Biochemist: The target is a response regulator from Chitinophagaceae, and the binder is a nanobody. Residues are numbered sequentially along each chain.
Target: MYKLLPLAFNIINAIKMKILIIDDEEDYCMLIKDFYSSRNCETQMAHTLKDGLPLLEIFSPEILFLDNNLPDGSGWTFVDTILNKNPGLRIHLVSAYKPETKNISSLDKVKVWEKPISLKNLAEIIQV
Starting nanobody: EVQLVESGGGLVQAGGSLRLFCAASGFTLSDYLVAWLRQAPGKRREWVALISSSGRIAYADSVKDRFTISRDNAKNTVSLQMNSLKPEDTAIYFCARYEANYKALWGQGTQVTVSS

Backbone model:
């Protein structure tokens, strides 16, 4: 396991990890946002695809939590397009029910979760 | 013709305030996510504030509590009230309209200069 250099440690502390949540359940988004705000993360949320997908460019997150069942469509149908335009983005697909993944050709490049994601797993997602 | 025009930039002393305006023509601004971004000399363009089509507002951490974005649907404008300005806020400020398909329409920008 590599140790962080003193300069790299200072850079990590000065630059917040950016996390985007696209999910229509506002209370769940706020829970995740509150969890990460205590951990030096900058977190943004959107509750529709129309509002959320532009944030990939504007906010340029390092981590995306993407729900499937959104008011304006199925979020997971955009996974391949999102990865193509954002190849370094770490995507966490979330669902309240057993996930349907047949139409996701990039499934090996993402993580899939059933809601709720445990706080232990949320902490592990942002570990270096 | 579809366009965005920024205005309200200028020179201001540190601690001062400015209000920027973004006027849209050829489309209804409230149908889109609109963002303010800025680019300082020698730096990458960074986001500042946004207002979504549903009216949800967000700010970059660096400007939170100092800047306020608002939308005037009657005038088809978005504005950015900038308070407690710092020299680090010196940049060209751009207004941009975004669509879900990653297409963006940009204005030409307005210069904000904050003197120490």
């Amino acid at each position: 396991m590599y140790k962080l250099l003193p300069l790299a440690f200072n850079i990590i502390n000065a630059i917040k990890m950016k996390i985007l949540i696209i999910d229509d359940e506002e209370d769940y988004c706020m829970l995740i946002k509150d969890f990460y705000s205590s951990r030096n993360c900058e977190t943004q949320m959107a509750h529709t695809l129309k509002d959320g997908l532009p944030l990939l460019e504007i906010f340029s997150p390092e981590i995306l939590f993407l729900d499937n069942n959104l008011p304006d469509g199925s979020g997971w149908t955009f996974v391949d397009t999102i990865l193509n335009k954002n190849p370094g983005l770490r995507i966490h697909l979330v669902s309240a029910y057993k996930p349907e993944t047949k139409n996701i050709s990039s499934l090996d490049k993402v993580k899939v979760w059933e809601k709720p994601i445990s706080l232990k797993n949320l902490a592990e997602i942002i570990q270096v | 013709e579809v366009q965005l025009v920024e205005s309200g930039g200028g020179l201001v002393q540190a601690g001062g305030s400015l209000r920027l305006f973004c006027a849209a023509s050829g489309f209804t601004l409230s149908d889109y996510l609109v963002a303010w971004l800025r680019q300082a000399p020698g730096k990458r363009r960074e986001w500042v504030a946004l207002i979504s089509s549903s009216g949800r507002i967000a700010y970059a951490d660096s400007v939170k509590d100092r800047f306020t974005i608002s939308r005037d649907n009657a005038k088809n404008t978005v504005s950015l009230q900038m308070n407690s300005l710092k020299p680090e806020d010196t940049a060209i400020y751009f207004c941009a309209r975004y669509e879900a398909n990653y297409k963006a329409l940009w204005g030409q920008g307005t210069q904000v200069t904050v003197s120490s």
All structures and outcomes here are computed from modelled interfaces, not measured by experiment. The first trial is S53T, in CDR2. What does S53 do beforehand?

Structural biologist: S53 hydrogen-bonds to the target's D51 through both its backbone and its side chain. The change is predicted to be advantageous, so T53 enters the template. T53 keeps both bonds and also rests against K50 and D51, although S54 and Y59 each lose a hydrogen bond nearby. The likely benefit is the extra methyl group, which adds contact without giving up the hydroxyl.

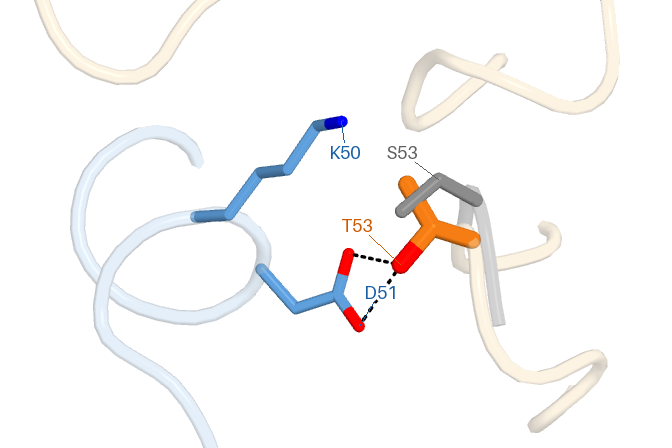
Close-up of S53T with target residues K50 and D51; the old side chain is gray, the new one orange and the target blue. Here and below, any dashes link polar atoms that lie close in one sampled model; only those that persist from model to model count as bonds in the text.

Biochemist: Next come D31E in CDR1 and T53K in CDR2, made together. What is at stake?

Structural biologist: D31 offers a backbone hydrogen bond to K50, while T53 holds D51 as just described. Together the changes are predicted to be strongly damaging, and the template stays as it was. The model no longer places the binder reliably, so there are no new contacts to interpret. A lysine at 53 may sit poorly near the target's K50, since like charges repel, but the pair can't be separated here.

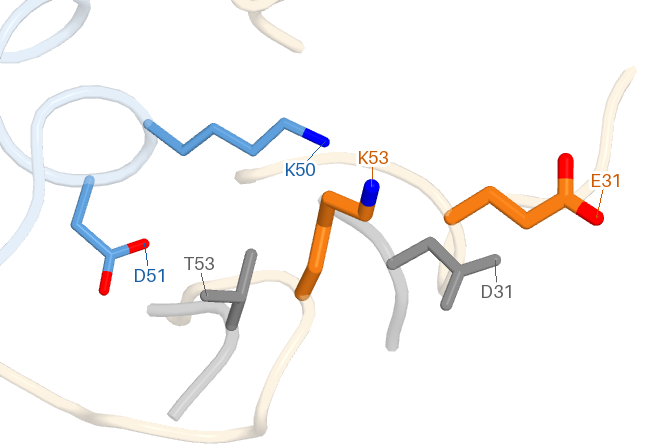
Close-up of D31E + T53K, with target residues K50 and D51.

Biochemist: The third trial is L33I, in CDR1. It keeps the size and greasiness and changes only the branching. What does L33 touch?

Structural biologist: L33 lies against D51. The change is expected to hurt, so L33 stays. I33 leans on P54 instead, and the binder's L50 picks up L55. Since the two side chains are equally greasy, shape is the likelier issue: the branch next to the backbone seems to suit this spot less well.

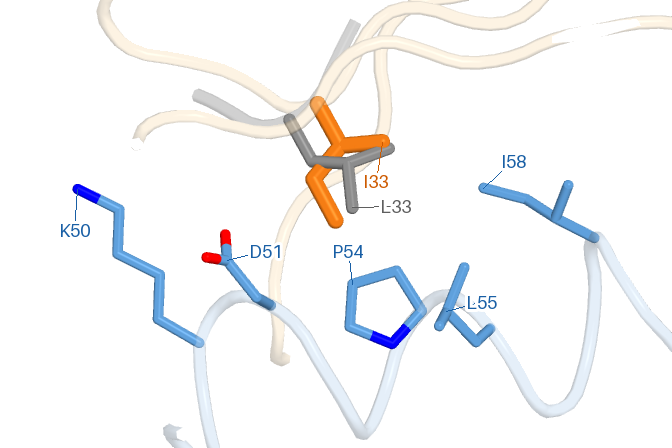
Close-up of L33I, with target residues K50, D51, P54, L55 and I58.

Biochemist: Then Y98A, in CDR3. What would be removed?

Structural biologist: A large aromatic side chain that covers P54, E57 and I58 on one target helix. The result is a predicted loss, and Y98 is kept. A98 reaches only P54. Neighbours L33, L37 and W47 gain contacts, but these don't appear to make up for the missing bulk.

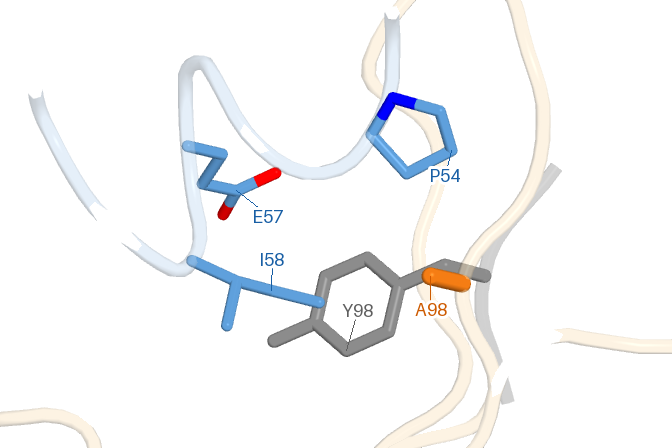
Close-up of Y98A, with target residues P54, E57 and I58.

Biochemist: Now D31W, this time with nothing else changed. Does the side chain matter if the contact is made by the backbone?

Structural biologist: D31's listed contact is indeed only the backbone hydrogen bond to K50. Even so, a large loss is predicted, and D31 remains. Again the model gives no dependable placement, so the contacts can't explain why. Swapping a small acid for a bulky, uncharged ring beside a lysine is a plausible cause.

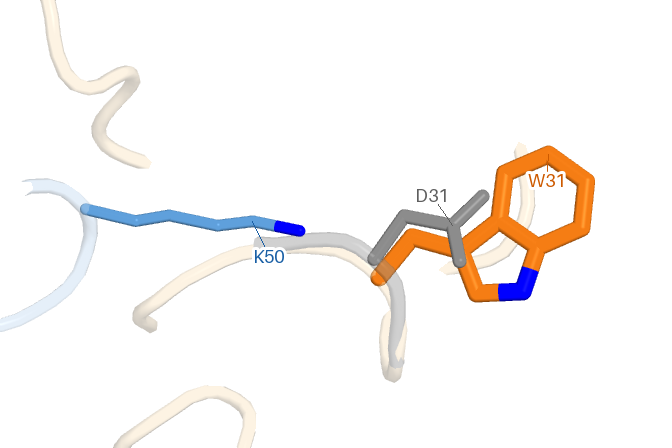
Close-up of D31W, with target residue K50.

Biochemist: The sixth trial joins R56V in CDR2 with Y102E in CDR3. What do the old residues do?

Structural biologist: R56 rests on M45 but has the target's K33, a like charge, close by. Y102 lies against L56 and K85. The pair is predicted to be tolerated, with essentially no net effect, and it is not carried forward. V56 makes only slight contact with M45 and H47, and E102 settles on nothing. Losses and gains may cancel, but the pair doesn't show which change does what.

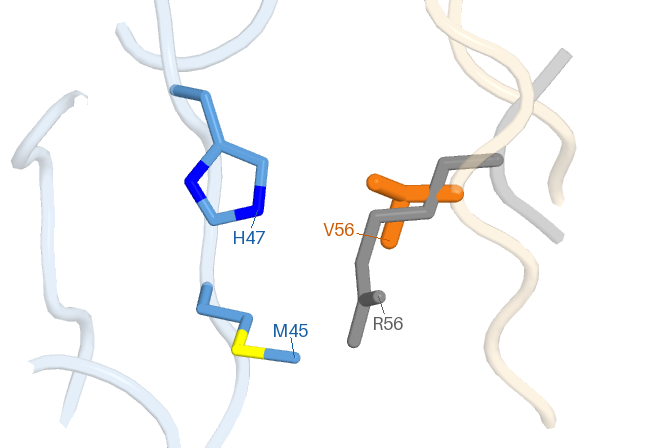
Close-up of R56V, with target residues M45 and H47.

Biochemist: Another CDR3 pair: Y102W + A104S. Is either residue in contact?

Structural biologist: Y102 is, with L56 and K85; A104 touches nothing steadily. Together they are expected to help, and both join the template. W102 now covers L53, T81, I82 and K85, while S104 still has no steady contact. The broader aromatic surface is the obvious candidate, but this trial alone can't assign it the credit.

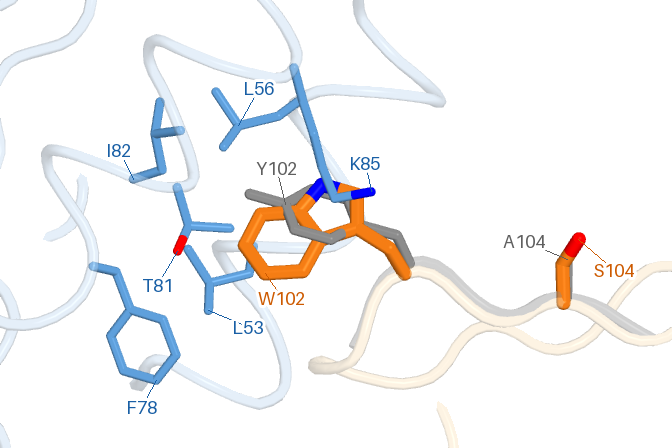
Close-up of Y102W + A104S, with target residues L53, L56, F78, T81, I82 and K85.

Biochemist: Back to CDR2 for R56M, made alone. What changes there?

Structural biologist: R56 rests on M45. Replacing it brings a predicted loss, so the arginine stays. M56 touches both M45 and H47, so contact isn't what is missing. The lost positive charge may be, with E26 in the neighbourhood, though V56 also lacked that charge in a tolerated pair.

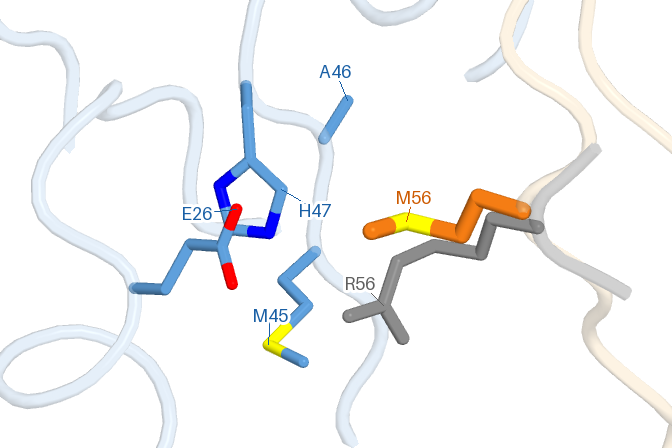
Close-up of R56M, with target residues E26, M45, A46 and H47.

Biochemist: L33G is next. How much depends on that side chain?

Structural biologist: L33 sits against D51, and glycine takes the whole side chain away. The change is predicted to be severely damaging, and L33 holds its place. G33 touches nothing steadily, and S52 and T53 both lose contact with D51. New contacts elsewhere don't compensate. A hole in the middle, with a more flexible backbone, would fit that picture.

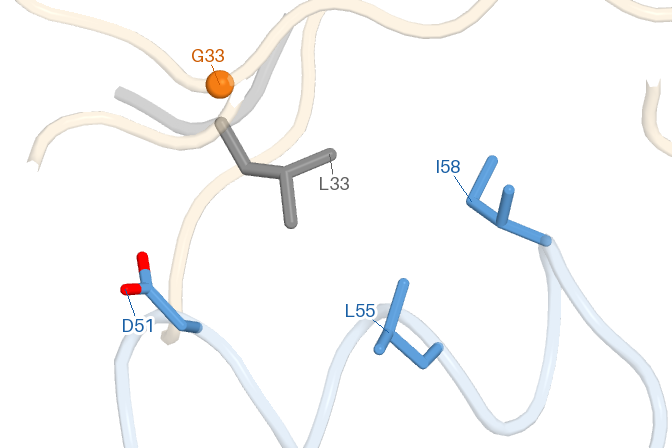
Close-up of L33G, with target residues D51, L55 and I58.

Biochemist: Y98L keeps a greasy side chain of fair size. Does it cover the same ground?

Structural biologist: In the current template Y98 meets P54 and I58. The change is nonetheless expected to hurt, and Y98 stays. L98 touches the same two residues, so the contacts don't explain the result. The lost aromatic ring is one possible reason.

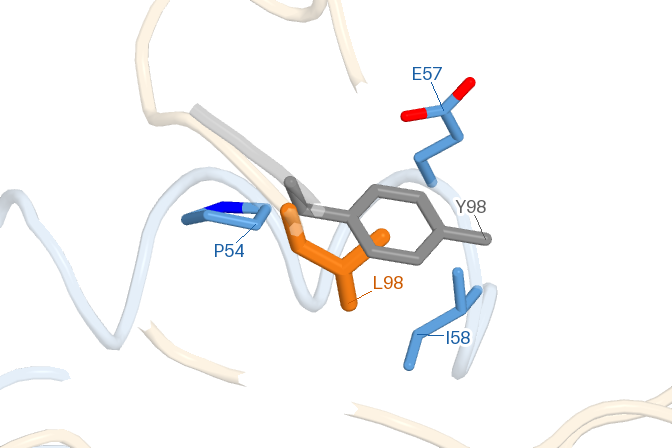
Close-up of Y98L, with target residues P54, E57 and I58.

Biochemist: Y98F would keep the ring, but it comes with W102E. What do the two start from?

Structural biologist: Y98 is on P54 and I58; W102 is on L53, T81, I82 and K85. The pair carries a large predicted loss, and neither change is kept. F98 holds P54 and I58 and adds E57, whereas E102 loses all steady contact. That points towards position 102, where a small acid replaces a broad aromatic surface, but F98 is never tested alone.

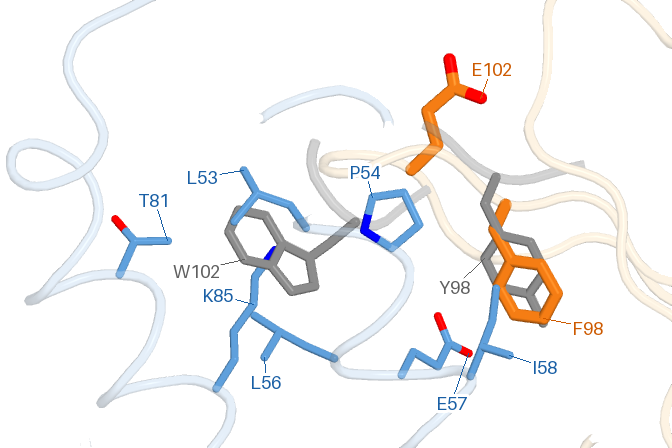
Close-up of Y98F + W102E, with target residues L53, P54, L56, E57, I58, T81 and K85.

Biochemist: The twelfth trial is S52R in CDR2 with E99M in CDR3. What do S52 and E99 contribute?

Structural biologist: S52 lies against D51, and E99 only grazes P54. Together the changes are predicted to be highly damaging, and the template is unchanged. R52 does gain hydrogen bonds to Q44 and to the backbone of M45, and M99 still only grazes P54. Meanwhile T53 loses its packing on D51 and R56 its contact with M45. A long, charged arginine may crowd its neighbours, but the pair leaves that open.

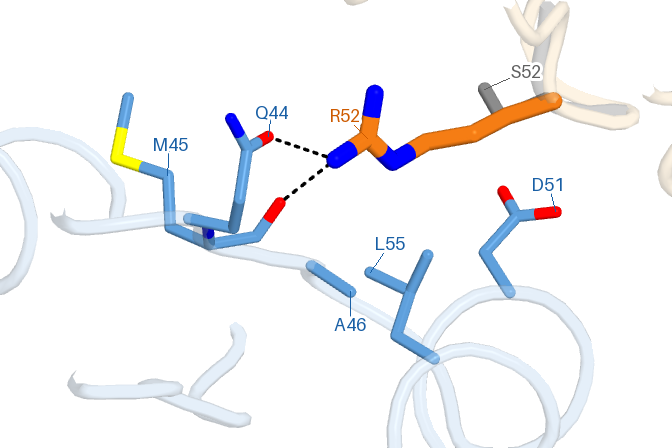
Close-up of S52R, with target residues Q44, M45, A46, D51 and L55.

Biochemist: S52Q is also longer than serine, but uncharged. How does it compare?

Structural biologist: The starting point is the same, S52 against D51. This time a gain is predicted, and Q52 becomes part of the template. It hydrogen-bonds to the backbone of M45 and touches A46 as well as D51, while S54 gains a backbone hydrogen bond to D51. A neutral polar side chain seems long enough to reach the strand without disturbing T53.

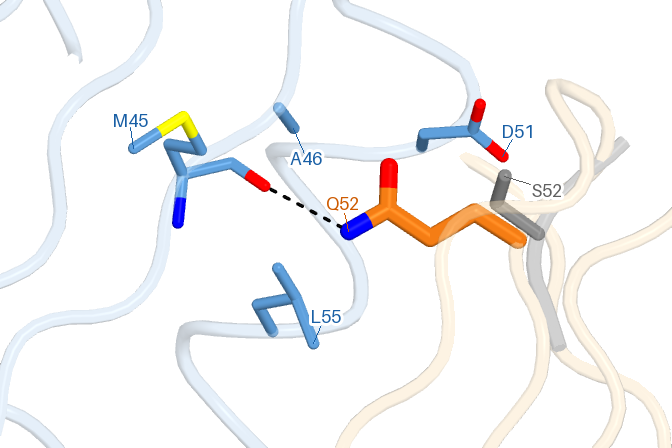
Close-up of S52Q, with target residues M45, A46, D51 and L55.

Biochemist: Would a similar side chain work in CDR3? The change is Y98Q.

Structural biologist: Y98 still covers P54 and I58. Here glutamine is predicted to be damaging, and the tyrosine is retained. Q98 keeps I58 but loses P54, and L33 loses D51. A polar, non-aromatic side chain is a likely mismatch for a largely greasy patch.

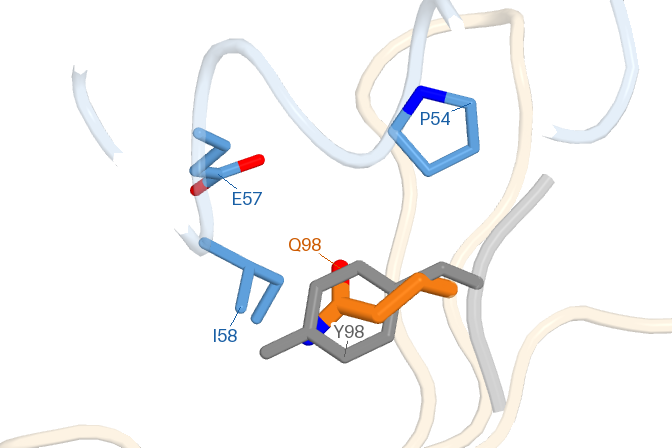
Close-up of Y98Q, with target residues P54, E57 and I58.

Biochemist: W102Y puts back the original residue while leaving S104 in place. What does W102 hold now?

Structural biologist: It covers L53, F78, T81 and K85. The swap is predicted to be neutral, and W102 stays in the template. Y102 keeps T81 and K85 only. Fewer contacts with no clear penalty suggest that either aromatic ring serves, and that the earlier gain can't simply be credited to tryptophan.

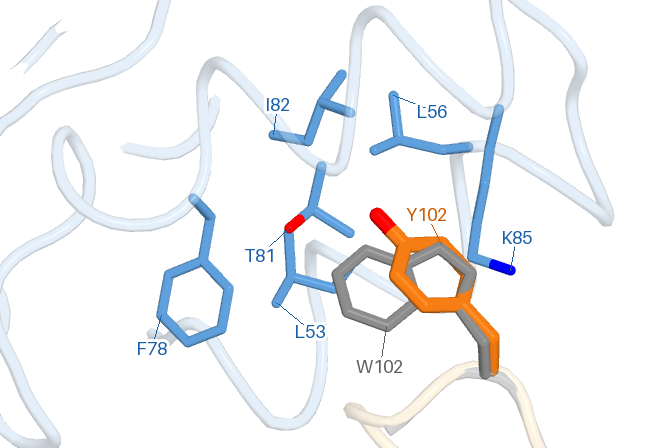
Close-up of W102Y, with target residues L53, L56, F78, T81, I82 and K85.

Biochemist: T53P returns to the first position we discussed. What could proline disturb?

Structural biologist: T53 bonds to D51 through backbone and side chain, and rests on K50 and D51. The change is expected to hurt badly, so T53 stays. P53 still rests on both residues, but both hydrogen bonds are gone. That fits its chemistry: proline has neither a hydroxyl nor a backbone N-H to offer.

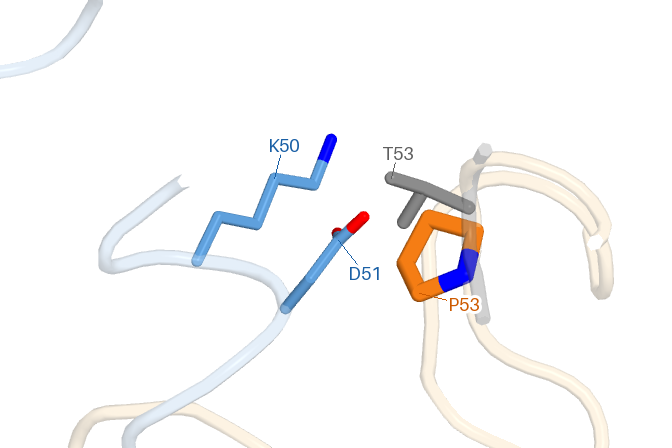
Close-up of T53P, with target residues K50 and D51.

Biochemist: Finally, R56P in CDR2 with E99K in CDR3. What does R56 do by this stage?

Structural biologist: It forms a salt bridge with E26, hydrogen-bonds to H47 and rests on M45; E99 only brushes P54. The pair is a predicted loss and is not adopted. P56 has no steady contact, and K99 merely brushes P54 as before. Losing the arginine's charge and reach is the likelier cause, though E99K can't be excluded.

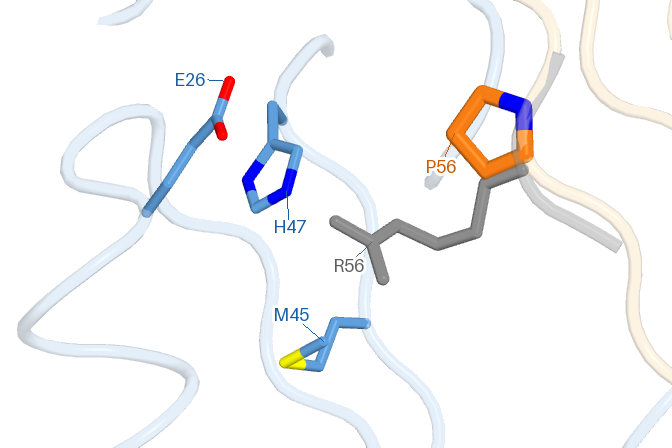
Close-up of R56P, with target residues E26, M45 and H47.

Biochemist: Which design is best overall?

Structural biologist: The template with S52Q, S53T, Y102W and A104S, which is predicted to be far better than the start.
Final nanobody: EVQLVESGGGLVQAGGSLRLFCAASGFTLSDYLVAWLRQAPGKRREWVALIQTSGRIAYADSVKDRFTISRDNAKNTVSLQMNSLKPEDTAIYFCARYEANWKSLWGQGTQVTVSS

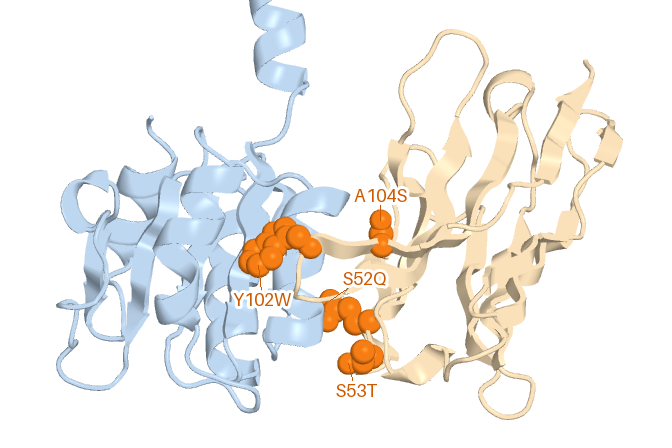
The whole final complex, with the target pale blue, the binder pale orange and the side chains that differ from the start as orange spheres.

Biochemist: So what does this target want from a binder?

Structural biologist: The predictions favor a CDR2 that grips D51 and the nearby strand. Position 53 wants a small hydroxyl side chain, threonine over serine, and not proline; lysine fails only alongside D31E. Position 52 favors neutral glutamine, while arginine does badly in a pair. Arginine looks best at 56, beside E26, M45 and H47, but the tolerated pair with V56 leaves some doubt.

In CDR1, the predictions favor leucine at 33, with isoleucine worse and glycine much worse. They also favor keeping D31 by K50, and tryptophan there is to be avoided.

In CDR3, tyrosine at 98 suits the patch around P54 and I58; alanine, leucine and glutamine all lose, and phenylalanine alone is untested. Position 102 accepts tryptophan or tyrosine near L53, T81 and K85. Glutamate there is riskier, tolerated in one pair and part of a large loss in another. The role of S104 remains unresolved.